The binder covers a largely helical patch on a bacterial antibiotic biosynthesis monooxygenase, where a stretch rich in arginine and glutamate lies beside the end of a second helix. The binder is an antibody Fv. All structures and outcomes described here come from computation, and none has been measured in the laboratory.

Target sequence: MSAVYRVDKFIVPDQAREEFWRNVRRTHAVLREQPGFLEEVLLERHSGPGRFNAVTIVKWASADDLAAARTAVEQAHRQIGFQPAEFFRTAGIEADLMNYVEVEA

Starting design: VH: EVQLVQSGAEVKKPGSSVKVSCKASGGTSSNPLDSWVRQAPGQGLEWMGAITLINGAANYAQKFQGRVTITADESTSTAYMELSSLRSEDTAVYYCARILNFGFLRMYWGQGTLVTVSS VL: NFMLTQPHSVSESPGKTVTISCTRSSGRTKLPDVQWYQQRPGSAPTTVIYEDTKRPSGVPDRFSGSIDSSSNSASLTISGLKTEDEADYYCQSYHFSKFRFIFGGGTKLTVL

The two are predicted to dock like this:
Amino acid sequence: MSAVYRVDKFIVPDQAREEFWRNVRRTHAVLREQPGFLEEVLLERHSGPGRFNAVTIVKWASADDLAAARTAVEQAHRQIGFQPAEFFRTAGIEADLMNYVEVEA
Amino acid sequence: EVQLVQSGAEVKKPGSSVKVSCKASGGTSSNPLDSWVRQAPGQGLEWMGAITLINGAANYAQKFQGRVTITADESTSTAYMELSSLRSEDTAVYYCARILNFGFLRMYWGQGTLVTVSS
Amino acid sequence: NFMLTQPHSVSESPGKTVTISCTRSSGRTKLPDVQWYQQRPGSAPTTVIYEDTKRPSGVPDRFSGSIDSSSNSASLTISGLKTEDEADYYCQSYHFSKFRFIFGGGTKLTVL
Repeated sequence: MSAVYRVDKFIVPDQAREEFWRNVRRTHAVLREQPGFLEEVLLERHSGPGRFNAVTIVKWASADDLAAARTAVEQAHRQIGFQPAEFFRTAGIEADLMNYVEVEA
Repeated sequence: EVQLVQSGAEVKKPGSSVKVSCKASGGTSSNPLDSWVRQAPGQGLEWMGAITLINGAANYAQKFQGRVTITADESTSTAYMELSSLRSEDTAVYYCARILNFGFLRMYWGQGTLVTVSS
Repeated sequence: NFMLTQPHSVSESPGKTVTISCTRSSGRTKLPDVQWYQQRPGSAPTTVIYEDTKRPSGVPDRFSGSIDSSSNSASLTISGLKTEDEADYYCQSYHFSKFRFIFGGGTKLTVL
């Protein structure tokens, strides 16, 4: 099976930046320990006209591994009472969440 | 201003159980987490376990798994830690420490409860 | 699982500056969200730094926290030392995937 890339794009208000990246780092600490985790990249916009100023990328060995990792993150969030959707809503964060497969050049 | 008040000191015999309470008053909290930490005489802080009050999700340090039970009553903002099969090595001050919202990792500490285990 | 290592004791004179280290024992993961607690003899711990660098209200700005990612360590720095700063200091962090609170072994600060 082909590797799967989870690519999350965000519009993060300046006042929410510190809390946003703190929560991303917490979630990524869980992801790194999951079966099938291959790579992660955390990006902030450098330049250009696009709206998204933050991007997170995680490469998974398979779609099944990605699905299991999502379950693990949900469990970790329940342990601390964290609700990502509520956080994004109250902080004014917009998100575009999608899975991708690699295409040959 | 959050205050955490714990139940009073206890003297217990080996083999028995102890249940310590921790009640919060003042302040506001969303999704509070109650953590239990003990300190034997002359020793450092030792984490025992924690519970998220709103959903009852509990987790325990491996050393205490099977002997500790942490429960909560969200309606009274009270958490309980019960330690069973007590031994002399369990003599310690037992602290509750509470995070009012895990988005802010500031812990508020209770006054401590001395539990003495002796014959 | 990881451990947090602190020096057993440190000492320094009033008015001087001391730094207490907190080092993650293993792994390549960055040290997440470090808290620092002060415990005077006979008293409960109190928070002096949370989330790496933040001070609770009422904590003097001579207390500061920092992170060194290259050495996977955190530091508590106390400048302008006062005799009242004599206490035990603990660092604390988390293992989010296993939901563990990890405490350092503590550092006894003596102000001579």

Binder residues carry the prefix H: (heavy chain) or L: (light chain), and target residues carry none. Numbering is sequential along each chain and follows no antibody scheme. Each mutant is made from, and compared with, the running best, which is initially the starting design.

The first mutant, L:F96Y, is a better predicted binder. In CDR-L3, L:Phe96 rests against Arg26 and Ile80. Tyrosine keeps both contacts, reaches Ala29 and adds a hydrogen bond to Arg26, so the gain probably comes from giving the arginine a polar partner without sacrificing the ring. The edit is carried forward.

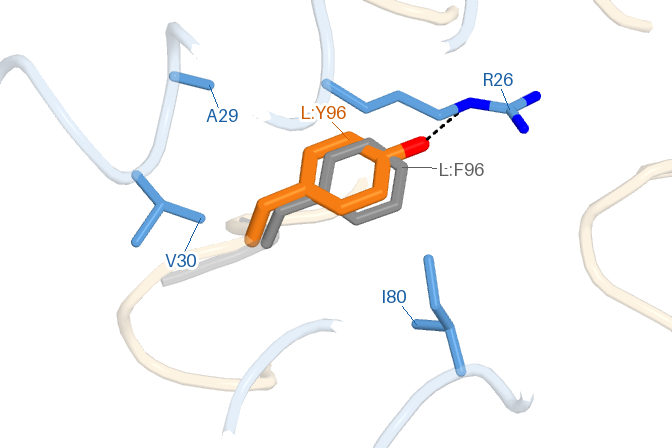
L:F96Y beside Arg26, Ala29 and Ile80, with the old side chain in gray, the new one in orange and target residues in blue. Only one of the repeated predictions is pictured each time, with dashes for its possible hydrogen bonds; the text counts only contacts that most of the models share.

L:R28K, in CDR-L1, leaves the prediction essentially unchanged. L:Arg28 donates a hydrogen bond to the backbone of Arg32, whereas the shorter lysine finds no lasting partner. That bond appears to be dispensable, but the edit brings no advantage and is not kept.

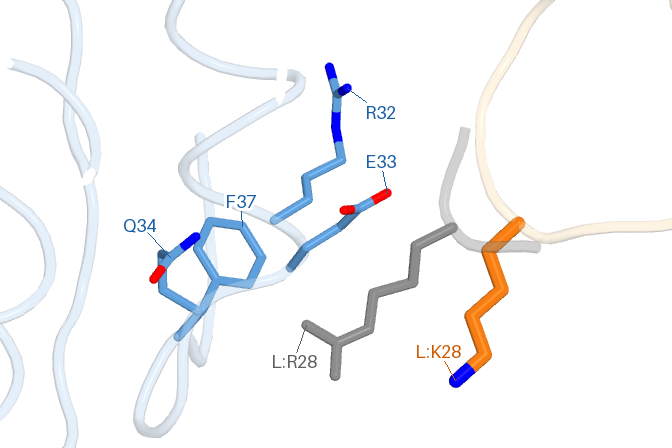
L:R28K near Arg32, Glu33 and Gln34.

The double mutant H:L33Y/L:Y96F comes out behind in the prediction and is discarded. In CDR-H1, H:Tyr33 only grazes Gln79, as the leucine does. Restoring L:Phe96 removes the hydrogen bond to Arg26 and the contact with Ala29. Since this reverses the earlier gain, it is the likelier cause.

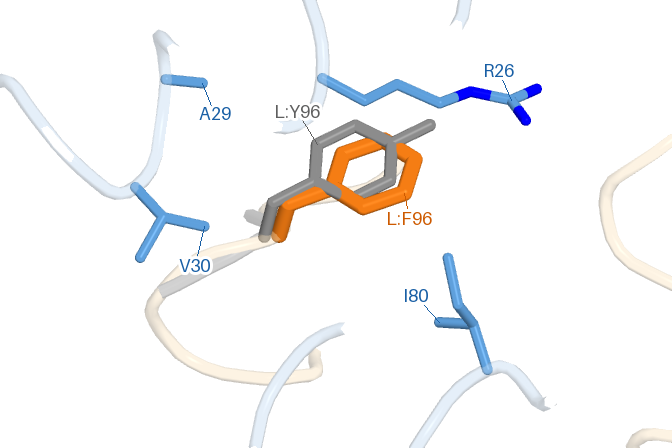
L:Y96F with Arg26, Ala29 and Ile80.

With L:Y96E, predicted binding stays about level, and the tyrosine is retained. Glutamate still lies against Arg26 and Ala29 but loses the hydrogen bond and the contact with Ile80. Its negative charge near the arginine may compensate, although no salt bridge is modelled. A ring is thus apparently not the only way to fill this position.

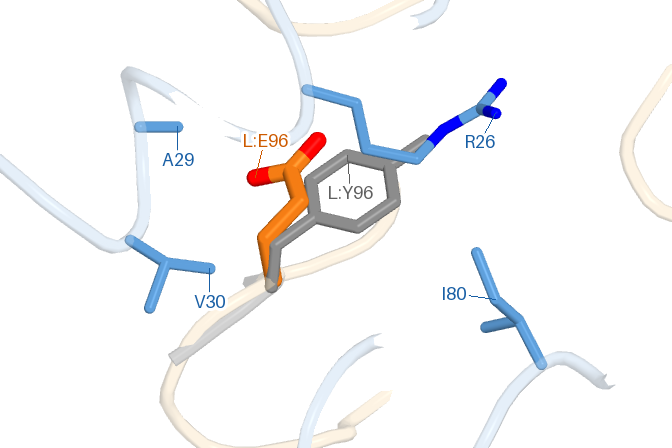
L:Y96E among Arg26, Ala29, Val30 and Ile80.

H:F102I/L:D33R gives a poorer predicted binder. In CDR-H3, isoleucine preserves both the backbone hydrogen bond to Arg26 and the packing against Ile80. In CDR-L1, however, the salt bridges from L:Asp33 to Arg22 and Arg26 give way to a positive charge close to Arg25. Reversing a charge opposite three arginines is the more plausible culprit, though the edits are not tested separately. Neither is kept.

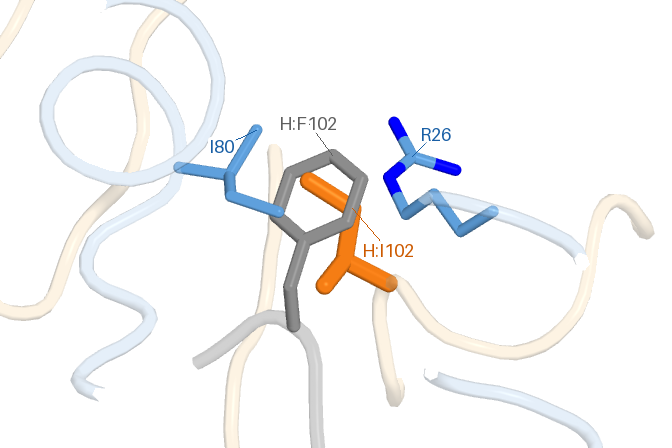
H:F102I next to Arg26 and Ile80.

The CDR-L1 mutant L:K30D comes out roughly even with the running best and is set aside. Where lysine merely leans on Arg32, aspartate forms a salt bridge with it. Elsewhere, the bridge between L:Asp52 and Arg22 is among the contacts lost, so gains and losses may cancel.

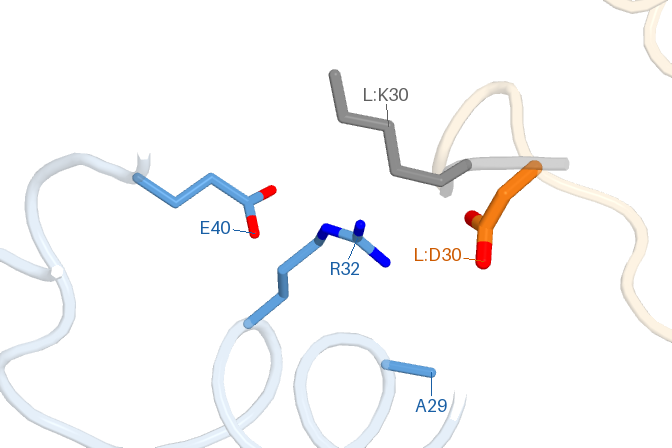
L:K30D with Ala29, Arg32 and Glu40.

H:A57S makes no appreciable difference to the prediction, and the alanine stays. This CDR-H2 edit turns a packing contact with Gln79 into a hydrogen bond. L:His95 also gains a bond to Glu33, while H:Asn55 loses its bond to the backbone of Arg78. New polar contacts may yield little when they replace bonds to water.

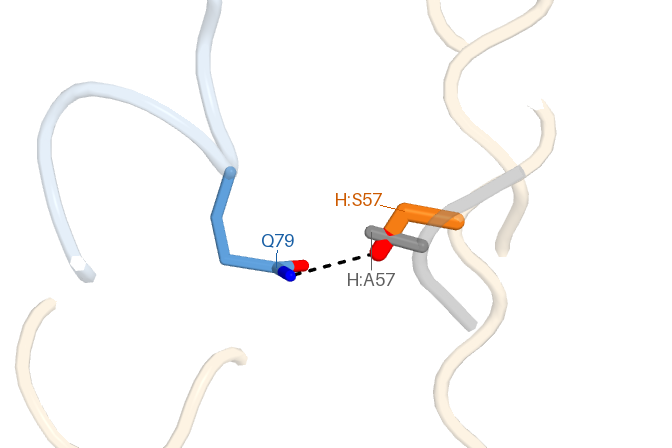
H:A57S beside Gln79.

The pair L:D52N/L:S97H falls behind in the prediction and is dropped. Neutralizing L:Asp52 in CDR-L2 removes its salt bridge to Arg22, and L:Asp33 loses its bridge to the same arginine. In CDR-L3, histidine gives up the serine's contact with Val30 to lie against Glu33 and bond to Gln34. Weaker attraction to Arg22 or the bulkier side chain could be responsible, although the L:Asp52 bridge vanishes in other mutants without evident cost.

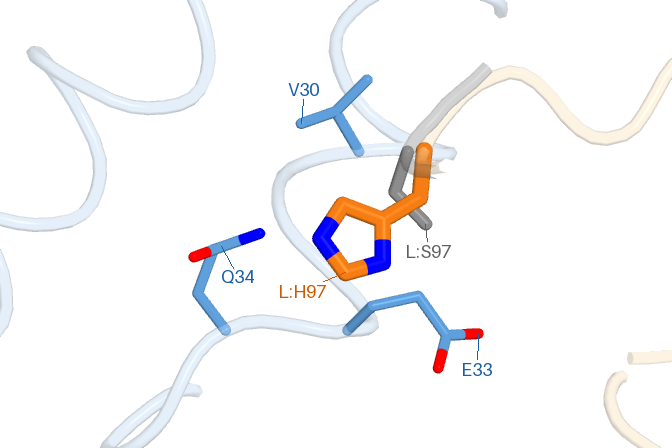
L:S97H with Val30, Glu33 and Gln34.

H:L33I/L:T29N comes out ahead in the prediction and becomes the running best. H:Ile33 settles against Ile80, whereas leucine only brushes Gln79. In CDR-L1, L:Thr29 has no stable contact, but asparagine lies against Ala29 and forms hydrogen bonds to its backbone and to Arg32 and Glu33. An amide can both donate and accept, which suits this mixed-charge surface. Either edit, or both, may account for the gain.

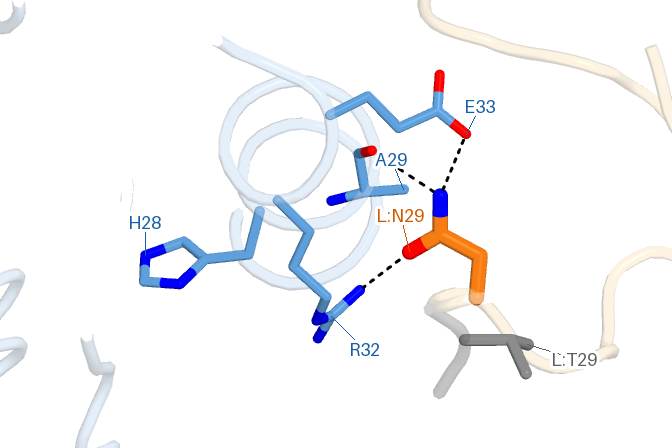
L:T29N beside Ala29, Arg32 and Glu33.

H:N31D, in CDR-H1, is neither a better nor a poorer predicted binder and is not adopted. The asparagine bonds to the backbone of Gly81, while aspartate makes no persistent contact, which suggests that this bond contributes little.

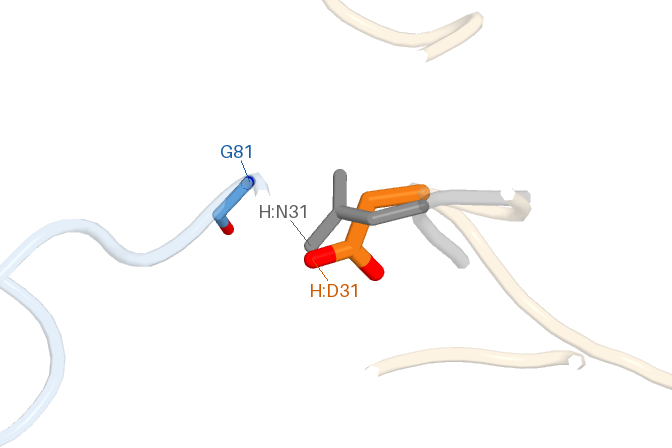
H:N31D near Gly81.

For H:I33L/L:F99N, the prediction is again about the same, and the running best stands. H:Leu33 only skims Gln79 and Ile80, and L:Asn99 in CDR-L3 keeps the phenylalanine's contact with Gln79 but not with Ile80. L:Tyr94 now meets Ile80 and may make up the loss. The result hints that H:Ile33 is not essential, although the second edit clouds the comparison.

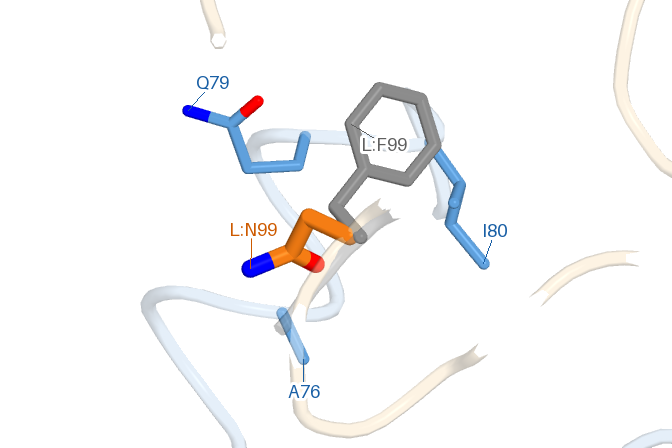
L:F99N with Ala76, Gln79 and Ile80.

Made on its own, L:Y96F yields a poorer predicted binder, so the tyrosine remains. Phenylalanine still rests on Arg26 but loses the hydrogen bond and, here, the contact with Ile80. New contacts between CDR-H3 and Arg22 do not make up the difference. Because the two side chains differ only by a hydroxyl, this supports the value of a polar group facing Arg26.

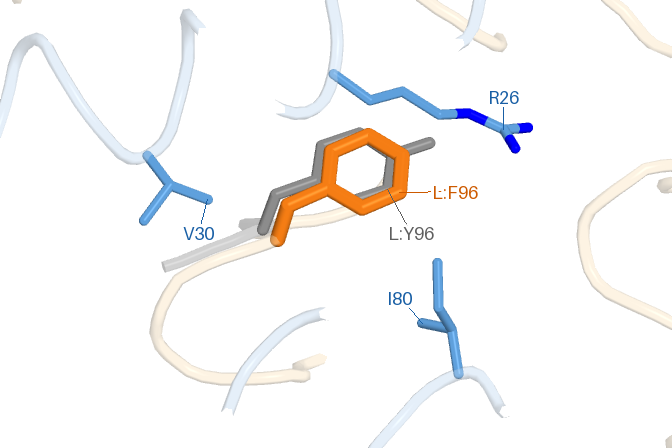
L:Y96F beside Arg26, Val30 and Ile80.

L:P32L moves ahead of the running best in the prediction and is carried forward. In CDR-L1, proline makes no sustained contact, whereas leucine reaches Arg25 and Arg26. The backbone of H:Gly103 also gains a hydrogen bond to Arg22. Arginine has a hydrocarbon stem that a nonpolar side chain can cover, which probably helps here, though removing the proline may also relax the loop.

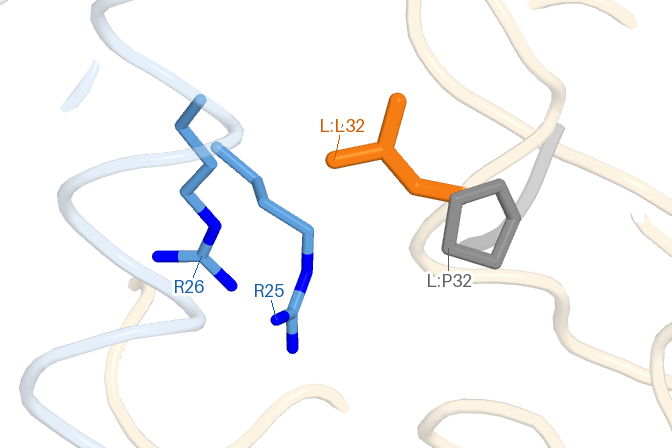
L:P32L next to Arg25 and Arg26.

The mutant H:T52I/L:E51I is a poorer predicted binder and is not retained. In CDR-H2, isoleucine touches Gln79 and Ile80 but cannot reproduce the threonine's hydrogen bond to the Gln79 backbone, and H:Asn55 loses its bond to Arg78. In CDR-L2, isoleucine stays against Arg22 without the glutamate's salt bridge. Packing seems not to repay the lost polar interactions, but the cost cannot be divided between the edits.

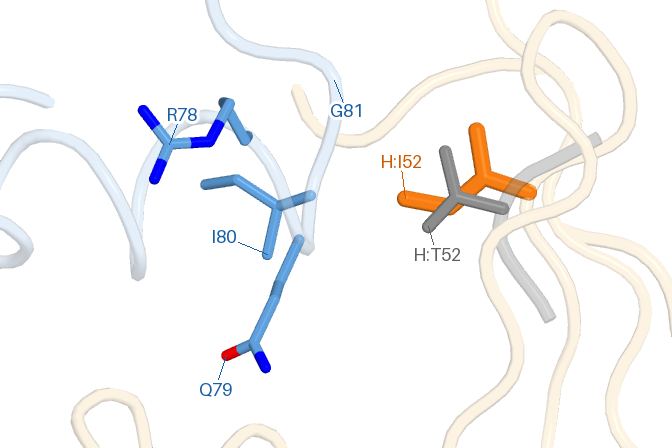
H:T52I with Arg78, Gln79, Ile80 and Gly81.

With H:A57V the prediction holds steady, and alanine is kept. Both side chains make only glancing contact with Gln79. Taken with the serine mutant, this suggests a peripheral position that tolerates several small residues.

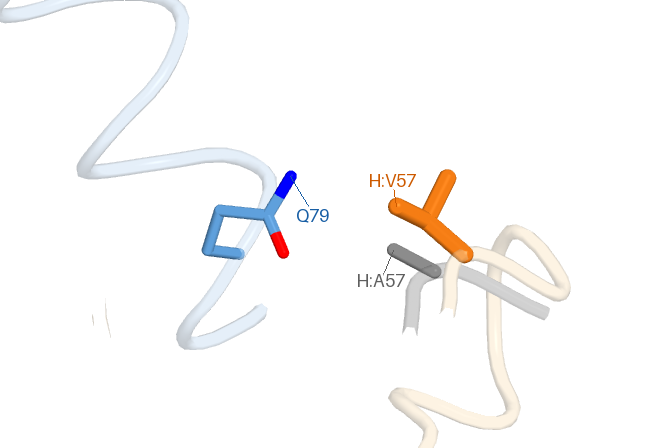
H:A57V beside Gln79.

The best design overall is H:L33I/L:T29N/L:P32L/L:F96Y. It is a far better predicted binder than the starting design, and its interface is modelled with confidence.

Final design: VH: EVQLVQSGAEVKKPGSSVKVSCKASGGTSSNPIDSWVRQAPGQGLEWMGAITLINGAANYAQKFQGRVTITADESTSTAYMELSSLRSEDTAVYYCARILNFGFLRMYWGQGTLVTVSS VL: NFMLTQPHSVSESPGKTVTISCTRSSGRNKLLDVQWYQQRPGSAPTTVIYEDTKRPSGVPDRFSGSIDSSSNSASLTISGLKTEDEADYYCQSYHYSKFRFIFGGGTKLTVL

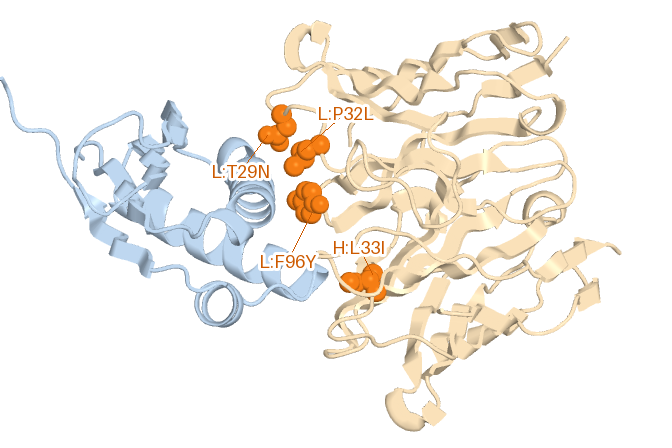
The whole final complex, with the target in pale blue, the binder in pale orange and the side chains that differ from the start as orange spheres.

The predictions favor a binder that meets the arginine-rich helix with both packing and polar partners. The clearest evidence is for L:Tyr96, which lies against Arg26 and Ile80 while hydrogen bonding to the arginine, and for L:Leu32, a nonpolar side chain that reaches Arg25 and Arg26. An amide at L:29, facing Ala29, Arg32 and Glu33, is favored together with H:Ile33. Paired edits also point, less directly, to keeping the acids L:Asp33 and L:Glu51 opposite Arg26 and Arg22, the small L:Ser97 beside Val30, and H:Thr52 bonded to the backbone of Gln79.

The predictions disfavor phenylalanine in place of L:Tyr96 and, as far as double mutants can show, a positive charge at L:33, extra bulk at L:97, and hydrocarbon in place of the polar groups at H:52 and L:51. The edits tried at L:28, L:30, H:31 and H:57 change little, so a new hydrogen bond or salt bridge does not by itself make a better predicted binder.